How can an antibody grip a surface where greasy and polar groups lie side by side? This site on a bacterial DUF7734 domain-containing protein combines a proline-rich loop, strands bearing phenylalanines and a run of glutamates. A binder must cover the nonpolar parts without leaving buried polar groups short of partners.

Target sequence: MNIGKQLEQYTLKNPQEVLLVTIAVDGEEEEISIFKGFSSSLTRSTPYDPDIPIIPETARVIKIDRLASPYHPLNPRYIQENLTLEEMQSLLIN

Starting antibody Fv: VH: EVQLVQSGAEVKKPGESLKISCKGSGYTFSFHWMGWVRQMPGKGLEWMGDIDPKFGEIYYSEKFKVQVTISADKSISTAYLQWSSLKASDTAMYYCARYSKVRGKLSIYWGQGTLVTVSS VL: DIVMTQTPLSLSVTPGQPASISCRSSQSLDKSNGQRTLHWYLQKPGQSPQLLIYEVSNRAEGVPDRFSGSGSGTDFTLKISRVEAEDVGVYYCMQVWNPQFTFGQGTKVEIK

A model of the two together, with the target as the first chain:
């Protein structure tokens, strides 16, 4: 299972949490929110194609933040900040 | 470029209904929260509520939750603020705002405002 | 609701002089994890509001370094080290500690 799907599954199992994921894709940094199994790009302009994954397999994860839901940019409620992919993977439970 | 364009000024009578709009462009509308802020003539700013267009979740100020309805139609990238029965005290400027936090930096994009005048 | 009280409500400043605006909350805005839950906005005459300072002390994009914010608990301050003509407007603090967000009454800054 690719990392994007693993993170979405985490938020399905933990609907009280939102993940903010910073990735590098094609030389650019992007930020993605993941909540209740859905990913939303916070940095990208409107994409043409819903068949393009929000977190592509070529993406390199820079960091992950765990927040209490709902994520509101005026009042983000952080649980853990600046997790590496490895640290986050240690929290993933099937 | 992110833009929020609000519907034009309204002149209404007490008891009439009204729905004003805020159209977002230059970004994926459903991925970002949209809020409404009231400013009565000569007065300060008041937060009215926010909507998460992706999930349809709405968070109202307790003051406004029985006075207005907040909604969105993500198929046309538009948020709405609606009254079923206007009062003279609803005379105000109404702003929409889109909140964004990227790389730890908060930014807010504002609509130009919609002036609503309610008088007999 | 958390009541936000600004002082002064009006301020007349000679150009080039400093200005200071106080914002006091009816309860602490500190979170146990160190989160800082207060923002400042400027509304220039005839314009929509704009974010000025977020999370107590961070300048929004494009905001000059003559603006600074500080504070904790119930007491917060916005300072303008040298007021310029473009700084005229009404300044608002806003608490976002809980989901019932509230603004201060506003402080009108004018050039003398």
């Amino acid at each position: 299972m690719n990392i994007g799907k693993q993170l979405e599954q985490y938020t399905l199992k933990n609907p009280q949490e939102v993940l903010l994921v910073t990735i590098a894709v094609d030389g650019e940094e992007e930020e993605i929110s993941i909540f209740k199994g859905f990913s939303s790009s916070l940095t990208r302009s409107t994409p043409y194609d819903p068949d393009i994954p929000i977190i592509p397999e070529t993406a390199r994860v820079i960091k992950i933040d765990r927040l209490a839901s709902p994520y509101h940019p005026l009042n983000p409620r952080y649980i853990q900040e600046n997790l590496t992919l490895e640290e986050m993977q240690s929290l993933l439970i099937n | 470029e992110v833009q929020l364009v609000q519907s034009g000024a309204e002149v209404k009578k007490p008891g009439e209904s009204l729905k004003i709009s805020c159209k977002g462009s230059g970004y994926t509308f459903s991925f970002h929260w949209m809020g409404w802020v009231r400013q009565m003539p000569g007065k300060g700013l008041e937060w009215m509520g926010d909507i998460d267009p992706k999930f349809g979740e709405i968070y109202y100020s307790e003051k406004f939750k029985v006075q207005v309805t907040i909604s969105a139609d993500k198929s046309i990238s538009t948020a709405y603020l609606q009254w079923s029965s206007l009062k003279a005290s609803d005379t105000a400027m109404y702003y929409c705002a889109r909140y964004s936090k990227v790389r730890g930096k908060l930014s807010i994009y504002w609509g130009q405002g919609t002036l609503v005048t309610v008088s007999s | 609701d958390i009541v936000m009280t600004q002082t002064p409500l009006s301020l007349s400043v000679t150009p080039g002089q400093p200005a200071s605006i106080s914002c006091r909350s009816s309860q602490s805005l500190d979170k146990s994890n160190g989160q800082r839950t207060l923002h400042w906005y400027l509304q220039k005459p005839g314009q929509s509001p704009q974010l000025l300072i977020y999370e107590v002390s961070n300048r929004a994009e494009g905001v000059p370094d003559r603006f600074s914010g500080s504070g904790s608990g119930t007491d917060f301050t916005l300072k303008i080290s040298r007021v310029e003509a473009e700084d005229v407007g009404v300044y608002y603090c806003m608490q976002v500690w809980n989901p019932q967000f509230t603004f201060g009454q506003g402080t009108k800054v004018e050039i003398k």

All structures and binding effects here are computed predictions, not measurements. Numbering is sequential along each chain. Antibody residues are marked heavy or light, and unmarked residues belong to the target. Each variant is compared with its parent, the best design so far.

## Variant 1: heavy F31N/E57D

Heavy F31 rests against S40 and S41, and heavy E57 forms a salt bridge with K36. What does heavy F31N/E57D do?

Predicted binding is improved, and both edits carry forward. Heavy N31 hydrogen-bonds to the S41 backbone, while heavy D57 only grazes P70. An amide may suit the serines better than a ring, though neither edit is tested alone.

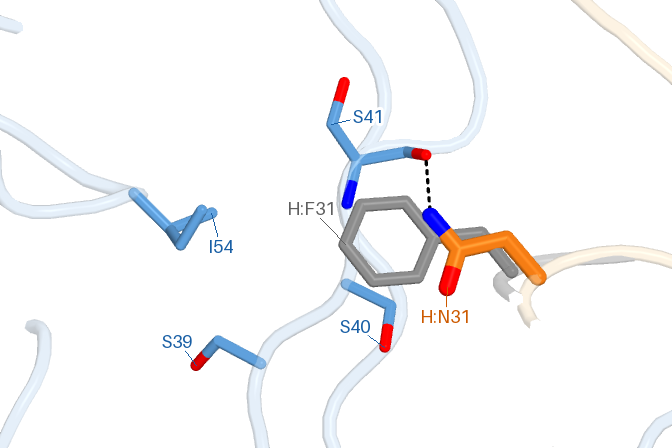
Heavy F31N near S40 and S41, with the old side chain gray, the new one orange and target residues blue. The close-ups each come from a single predicted structure, whose polar contacts are dashed; some don't hold up in repeat predictions, and the text doesn't count them.

## Variant 2: heavy S100G/R103L, light Q35N

In CDR-H3, heavy S100 brushes P73 and heavy R103 hydrogen-bonds to E29 and E31, while light Q35 bonds to the P76 backbone. How does heavy S100G/R103L with light Q35N fare?

The set is predicted to be beneficial and joins the parent. Heavy L103 keeps the backbone bond to E31 and lies against E29, E31 and T43, perhaps fitting their carbon-rich portions. Heavy G100 still brushes P73, and light N35 has no stable contact here. No single edit can take the credit.

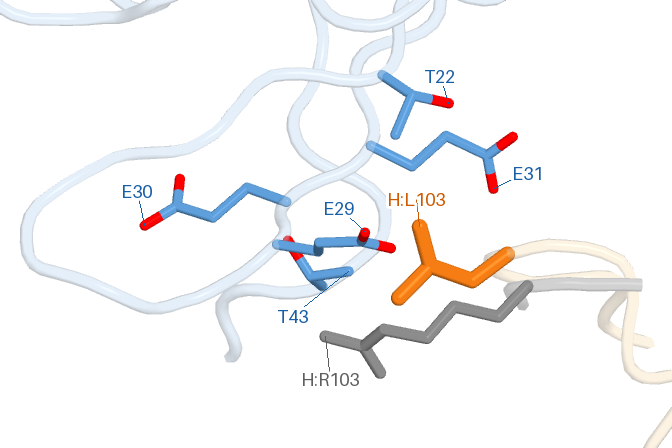
Heavy R103L beside E29, E31 and T43.

## Variant 3: heavy W33H/K101Y

Heavy W33 covers P70, H72 and P73, heavy K101 meets P73, and both hydrogen-bond to Y71. What follows from heavy W33H/K101Y?

Predicted binding is greatly reduced. Heavy H33 retains H72 and P73, and heavy Y101 adds P76, but both bonds to Y71 disappear. Contacts lost at heavy V102 and L103 suggest that CDR-H3 is disturbed too.

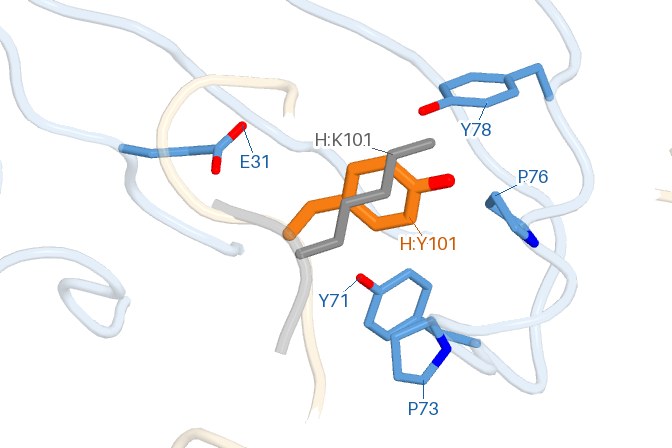
Heavy K101Y with Y71, P73 and P76.

## Variant 4: heavy L103K, light R36P

Heavy L103 touches E29, E31 and T43, and light R36 pairs with E81. What happens with heavy L103K and light R36P?

The pair is predicted to weaken binding. The lysine keeps E29 and the backbone bond but loses the other packing, and the E81 salt bridge goes. Fit may matter more than charge beside these glutamates, although the proline could also contribute.

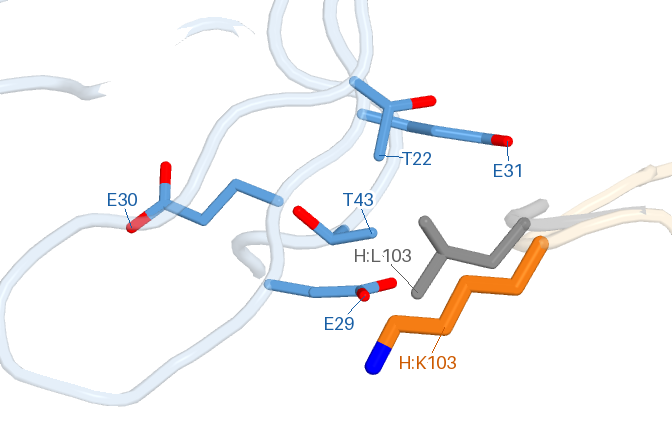
Heavy L103K near E29, E31 and T43.

## Variant 5: heavy W33N/K101F

Heavy W33 and K101 both engage Y71 and P73. How does the target's loop receive heavy W33N/K101F?

The edits are predicted to be strongly deleterious, and no reliable bound arrangement emerges. Removing one ring and adding another may spoil the fit, but there are no dependable contacts to check.

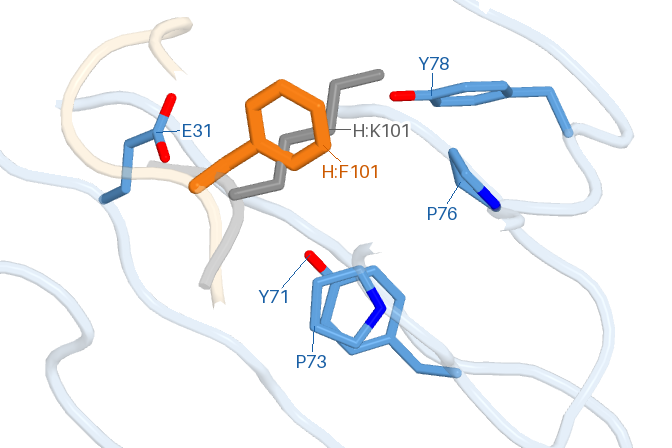
Heavy K101F with Y71, P73 and P76.

## Variant 6: heavy D50Y, light R36Q/F101Y

Heavy D50 hydrogen-bonds to H72, light R36 pairs with E81, and light F101 lines H72, L74 and N75. What comes of heavy D50Y with light R36Q/F101Y?

Predicted binding is sharply reduced. Heavy Y50 touches H72 without the hydrogen bond, light Y101 only skims its neighbors, and the salt bridge is gone. Two tyrosines may crowd the space around H72.

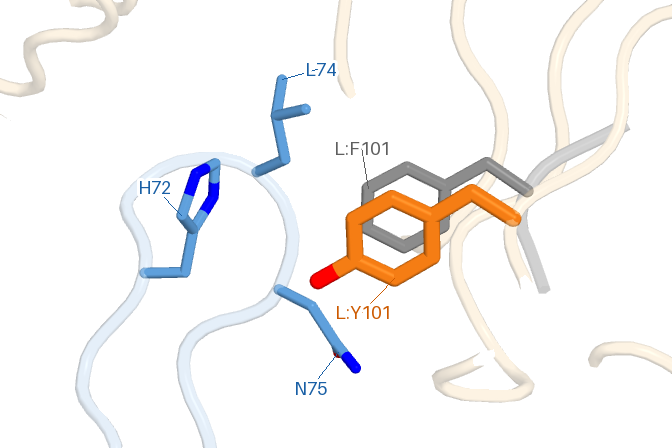
Light F101Y beside H72, L74 and N75.

## Variant 7: heavy T28E/K101Q, light N33D

Heavy T28 skims R44 to T46, light N33 skims P76 and Y78, and heavy K101 engages Y71 and P73. What is the effect of heavy T28E/K101Q with light N33D?

The combination is predicted to be very harmful. The antibody shifts, neither new acid finds a partner, and heavy Q101 keeps P73 but loses the bond to Y71. A more negative binder may be ill suited to this glutamate-bearing site.

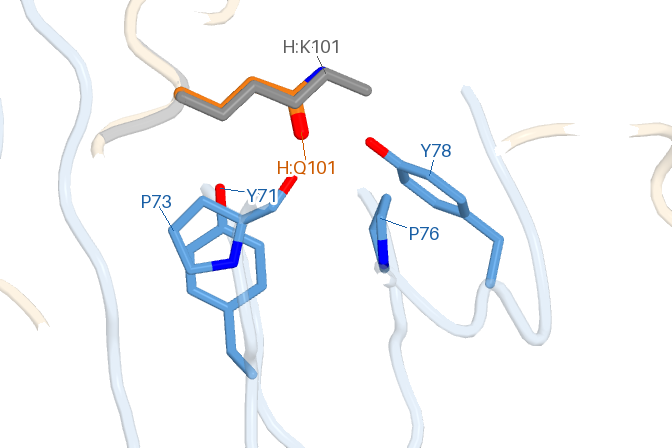
Heavy K101Q near Y71 and P73.

## Variant 8: heavy I108M

Heavy I108, in CDR-H3, makes only glancing contact with L74. Does heavy I108M matter?

The edit is predicted to be neutral and is not kept. Methionine grazes L74 too, probably because this position lies at the fringe of the interface.

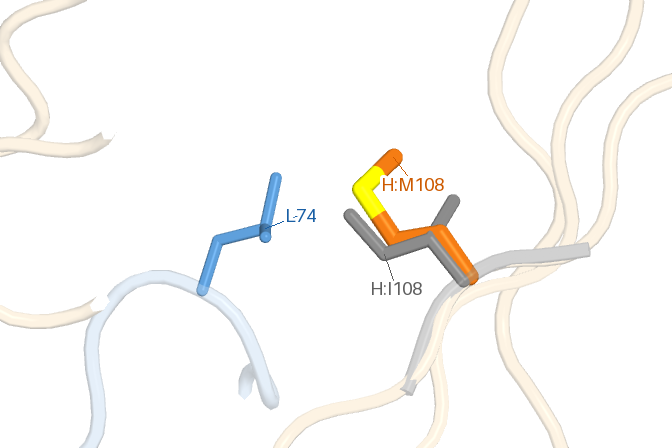
Heavy I108M near L74.

## Variant 9: light R36V

Light R36, in CDR-L1, forms a salt bridge with E81. What does light R36V do alone?

Predicted binding is essentially unchanged, and the parent stays. The bridge disappears while light K31 gains a hydrogen bond to N75. The bridge may be worth little, or the new bond may compensate.

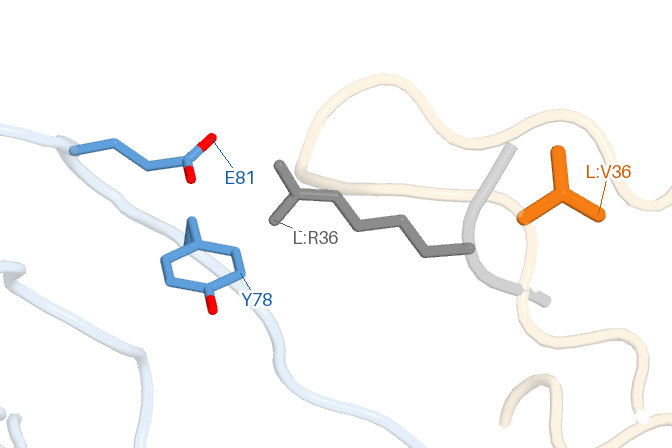
Light R36V with Y78 and E81.

## Variant 10: heavy K101W

Heavy K101 leans on P73 and bonds through its backbone to Y71. How does heavy K101W compare?

It is predicted to weaken binding greatly. The tryptophan touches and hydrogen-bonds to both Y71 and P73, yet heavy V102 loses L42 and heavy L103 loses its packing against E31. Local gains may come at the expense of the loop's overall fit or a useful charge.

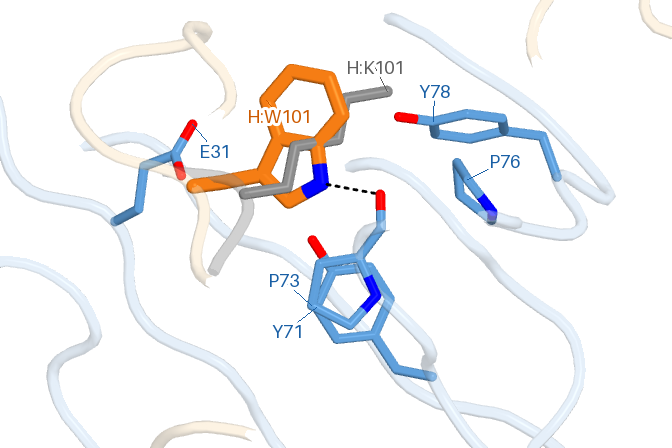
Heavy K101W among E31, Y71 and P73.

## Variant 11: heavy K105A

Heavy K105 sits in CDR-H3 with no lasting target contact. What happens with heavy K105A?

The edit is predicted to be highly deleterious, leaving no trustworthy model of the complex. Direct contacts do not explain this. The lysine might support loop shape or overall charge.

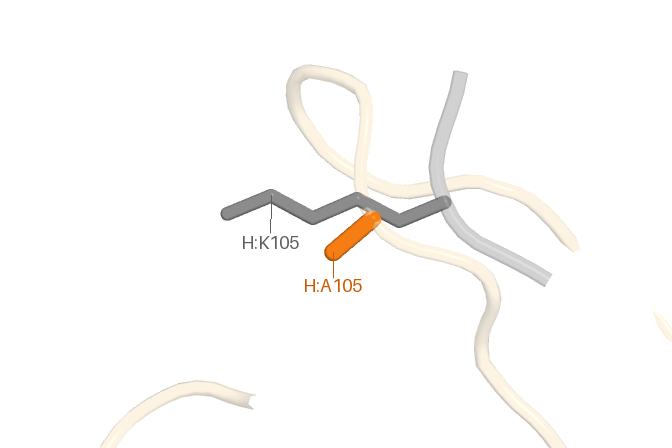
Heavy K105A, with no target residue near enough to draw.

## Variant 12: heavy L106E, light R36Y

Heavy L106 lies against P73 and L74, and light R36 pairs with E81. Where do heavy L106E and light R36Y lead?

Predicted binding is much reduced. Neither new residue holds a contact, and heavy L103 loses its backbone bond to E31. Since valine is tolerated at light 36, the likelier culprit is a charged glutamate facing a nonpolar patch.

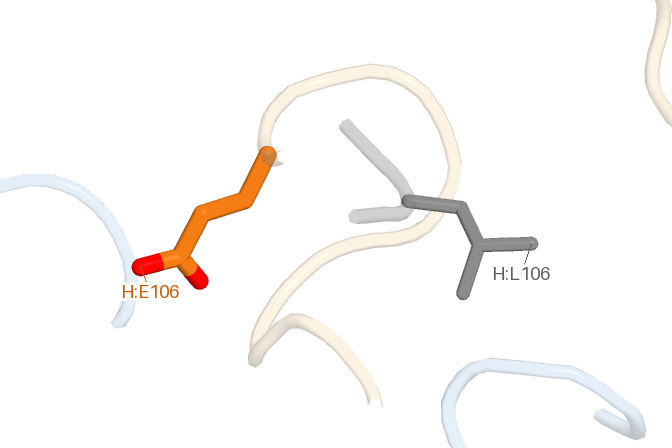
Heavy L106E, with the old binder laid onto the new pose and no target residue near enough to draw.

## Variant 13: heavy Y27W/F55D/K101N

Heavy Y27 grazes S45, heavy F55 meets F35, and heavy K101 engages Y71 and P73. How does heavy Y27W/F55D/K101N fare?

The trio is predicted to be severely harmful, and its placement on the target is uncertain. Losing either the aromatic contact or the lysine could contribute, but the effects cannot be separated.

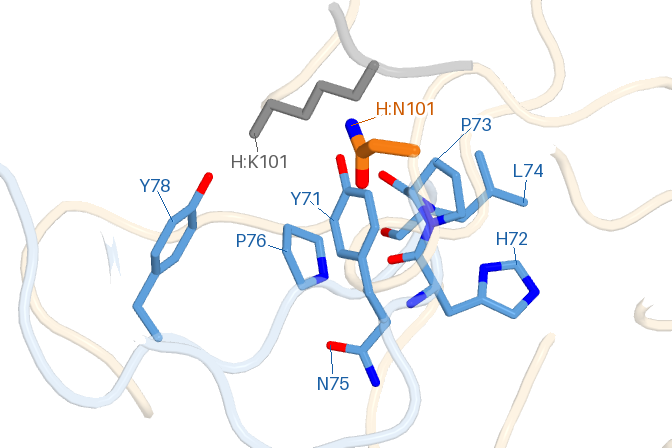
Heavy K101N near Y71 and P73, with the variant laid onto the parent's pose.

## Variant 14: light V96T

Light V96, in CDR-L3, touches L74 and bonds through its backbone to N75. What does light V96T change?

It is predicted to strengthen binding and carries forward. Threonine preserves both contacts and adds a hydrogen bond to the L74 backbone, while heavy Y59 gains one to N75. Heavy Y99 and L106 lose P73. The benefit plausibly comes from adding a hydroxyl within a valine-like shape.

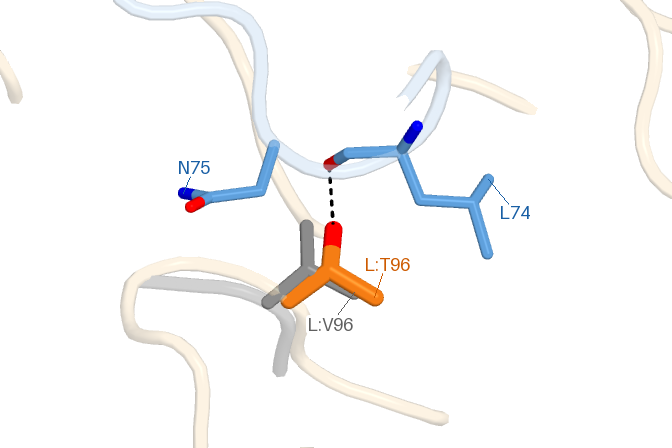
Light V96T beside L74 and N75.

## Variant 15: heavy F55L/Y99R, light N33Q

Heavy F55 meets F35 and F38, heavy Y99 covers H72 and L74, and light N33 skims Y78 and E81. What results from heavy F55L/Y99R with light N33Q?

Predicted binding is drastically reduced, with no dependable bound structure. The loss of two aromatic packing surfaces is a plausible cause.

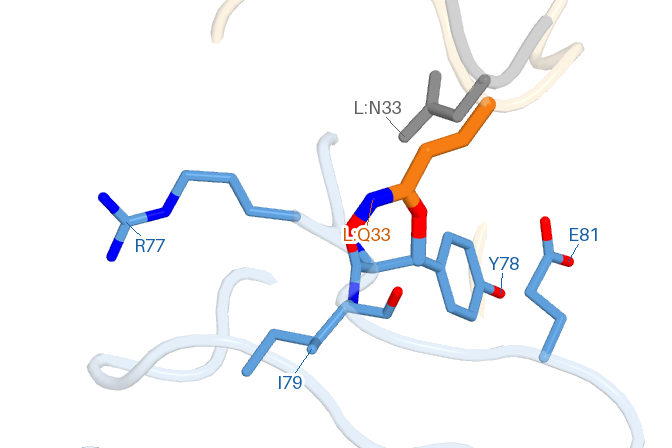
Light N33Q near Y78 and E81.

## Variant 16: heavy W33Q/L103Y, light W97S

Heavy W33 spans P70 to P73, heavy L103 touches E29, E31 and T43, and the light W97 backbone bonds to N75. What about heavy W33Q/L103Y with light W97S?

Together they are predicted to be deleterious. Heavy Y103 adds bonds to the E29 and E30 backbones, but heavy Q33 retains only the bond to Y71, and light S97 merely brushes N75. Losses along the target's loop seem to outweigh gains at the strand.

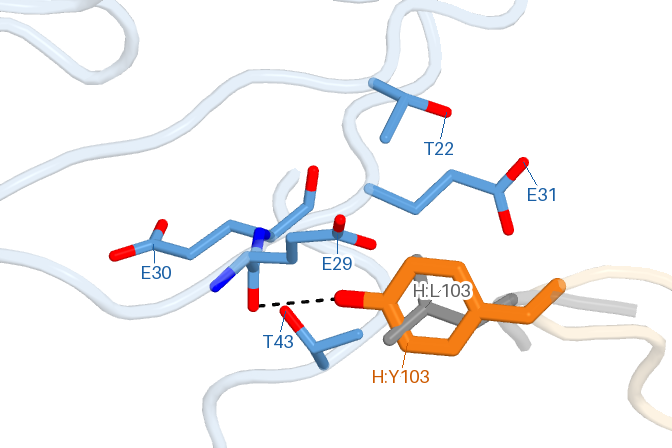
Heavy L103Y with E29, E30, E31 and T43.

## Variant 17: heavy W33T/D50T/Y99W

Heavy W33, D50 and Y99 all meet H72. How does the site respond to heavy W33T/D50T/Y99W?

These edits are predicted to weaken binding substantially. Heavy W99 covers H72, P73 and L74, but the threonines scarcely reach the target. One larger ring apparently cannot replace the lost packing and the hydrogen bonds to Y71 and H72.

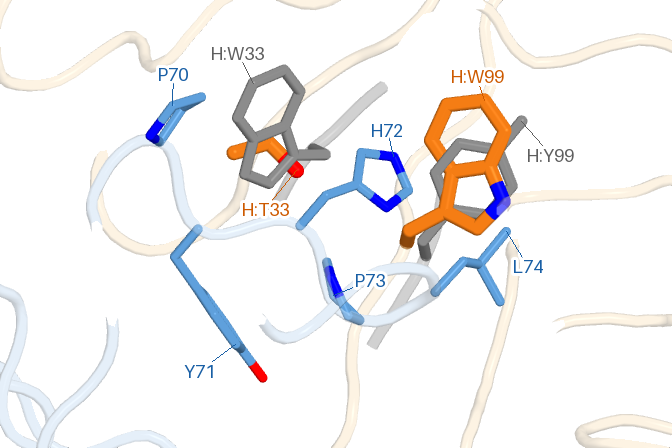
Heavy W33T/Y99W along P70 to L74.

## Variant 18: heavy L103R, light H39F

Heavy L103 rests on E29, E31 and T43, and light H39 touches L74. What do heavy L103R and light H39F bring?

The pair is predicted to be very harmful. Arginine bonds to the E29 backbone but gives up packing against E31 and T43. Light F39 still meets L74, while heavy Y59 and light W97 lose their bonds to N75. Either region could account for the decline.

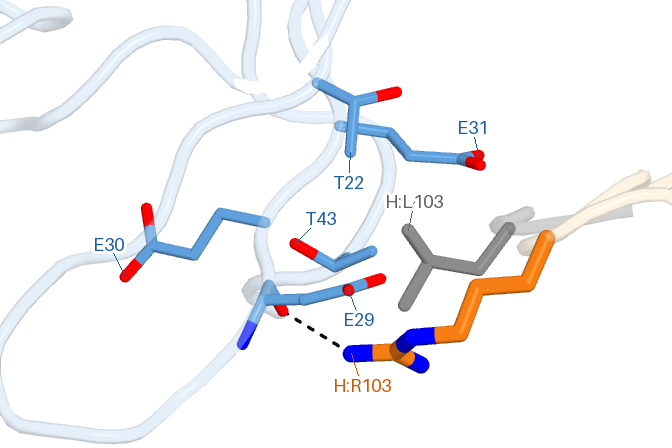
Heavy L103R beside E29, E31 and T43.

## What this target wants

Variant 14 is the best overall, with predicted binding greatly improved over the start. It carries heavy F31N/E57D/S100G/R103L and light Q35N/V96T.

Its sequence: VH: EVQLVQSGAEVKKPGESLKISCKGSGYTFSNHWMGWVRQMPGKGLEWMGDIDPKFGDIYYSEKFKVQVTISADKSISTAYLQWSSLKASDTAMYYCARYGKVLGKLSIYWGQGTLVTVSS VL: DIVMTQTPLSLSVTPGQPASISCRSSQSLDKSNGNRTLHWYLQKPGQSPQLLIYEVSNRAEGVPDRFSGSGSGTDFTLKISRVEAEDVGVYYCMQTWNPQFTFGQGTKVEIK

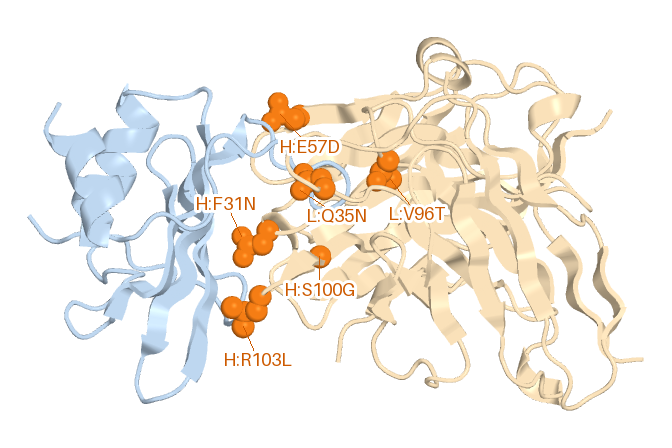
The final complex, with the target pale blue, the binder pale orange and side chains that differ from the start as orange spheres.

The predictions favor enclosing the target's P70 to N75 loop with aromatics at heavy W33, Y59 and Y99 and light F101, plus nonpolar heavy L106. Small polar side chains complete the fit: heavy D50 bonds to H72, and light T96 to the L74 backbone. Light V96T is the only predicted gain traced to a single edit.

Around that core, the models favor aromatic heavy F55 against F35 and F38, polar heavy N31 at S40 and S41, and leucine over a positive residue at heavy 103, despite the nearby glutamates. These preferences rest on combined edits, as does that for light N35, which reaches P76 and Y78 in the final model.

The predictions also favor keeping the lysines at heavy 101 and 105, while heavy 108 and light 36 each tolerate the one substitution tested alone. They argue against shrinking heavy W33, crowding H72, placing an acid against P73 and L74, or adding local contacts at the expense of the rest of CDR-H3.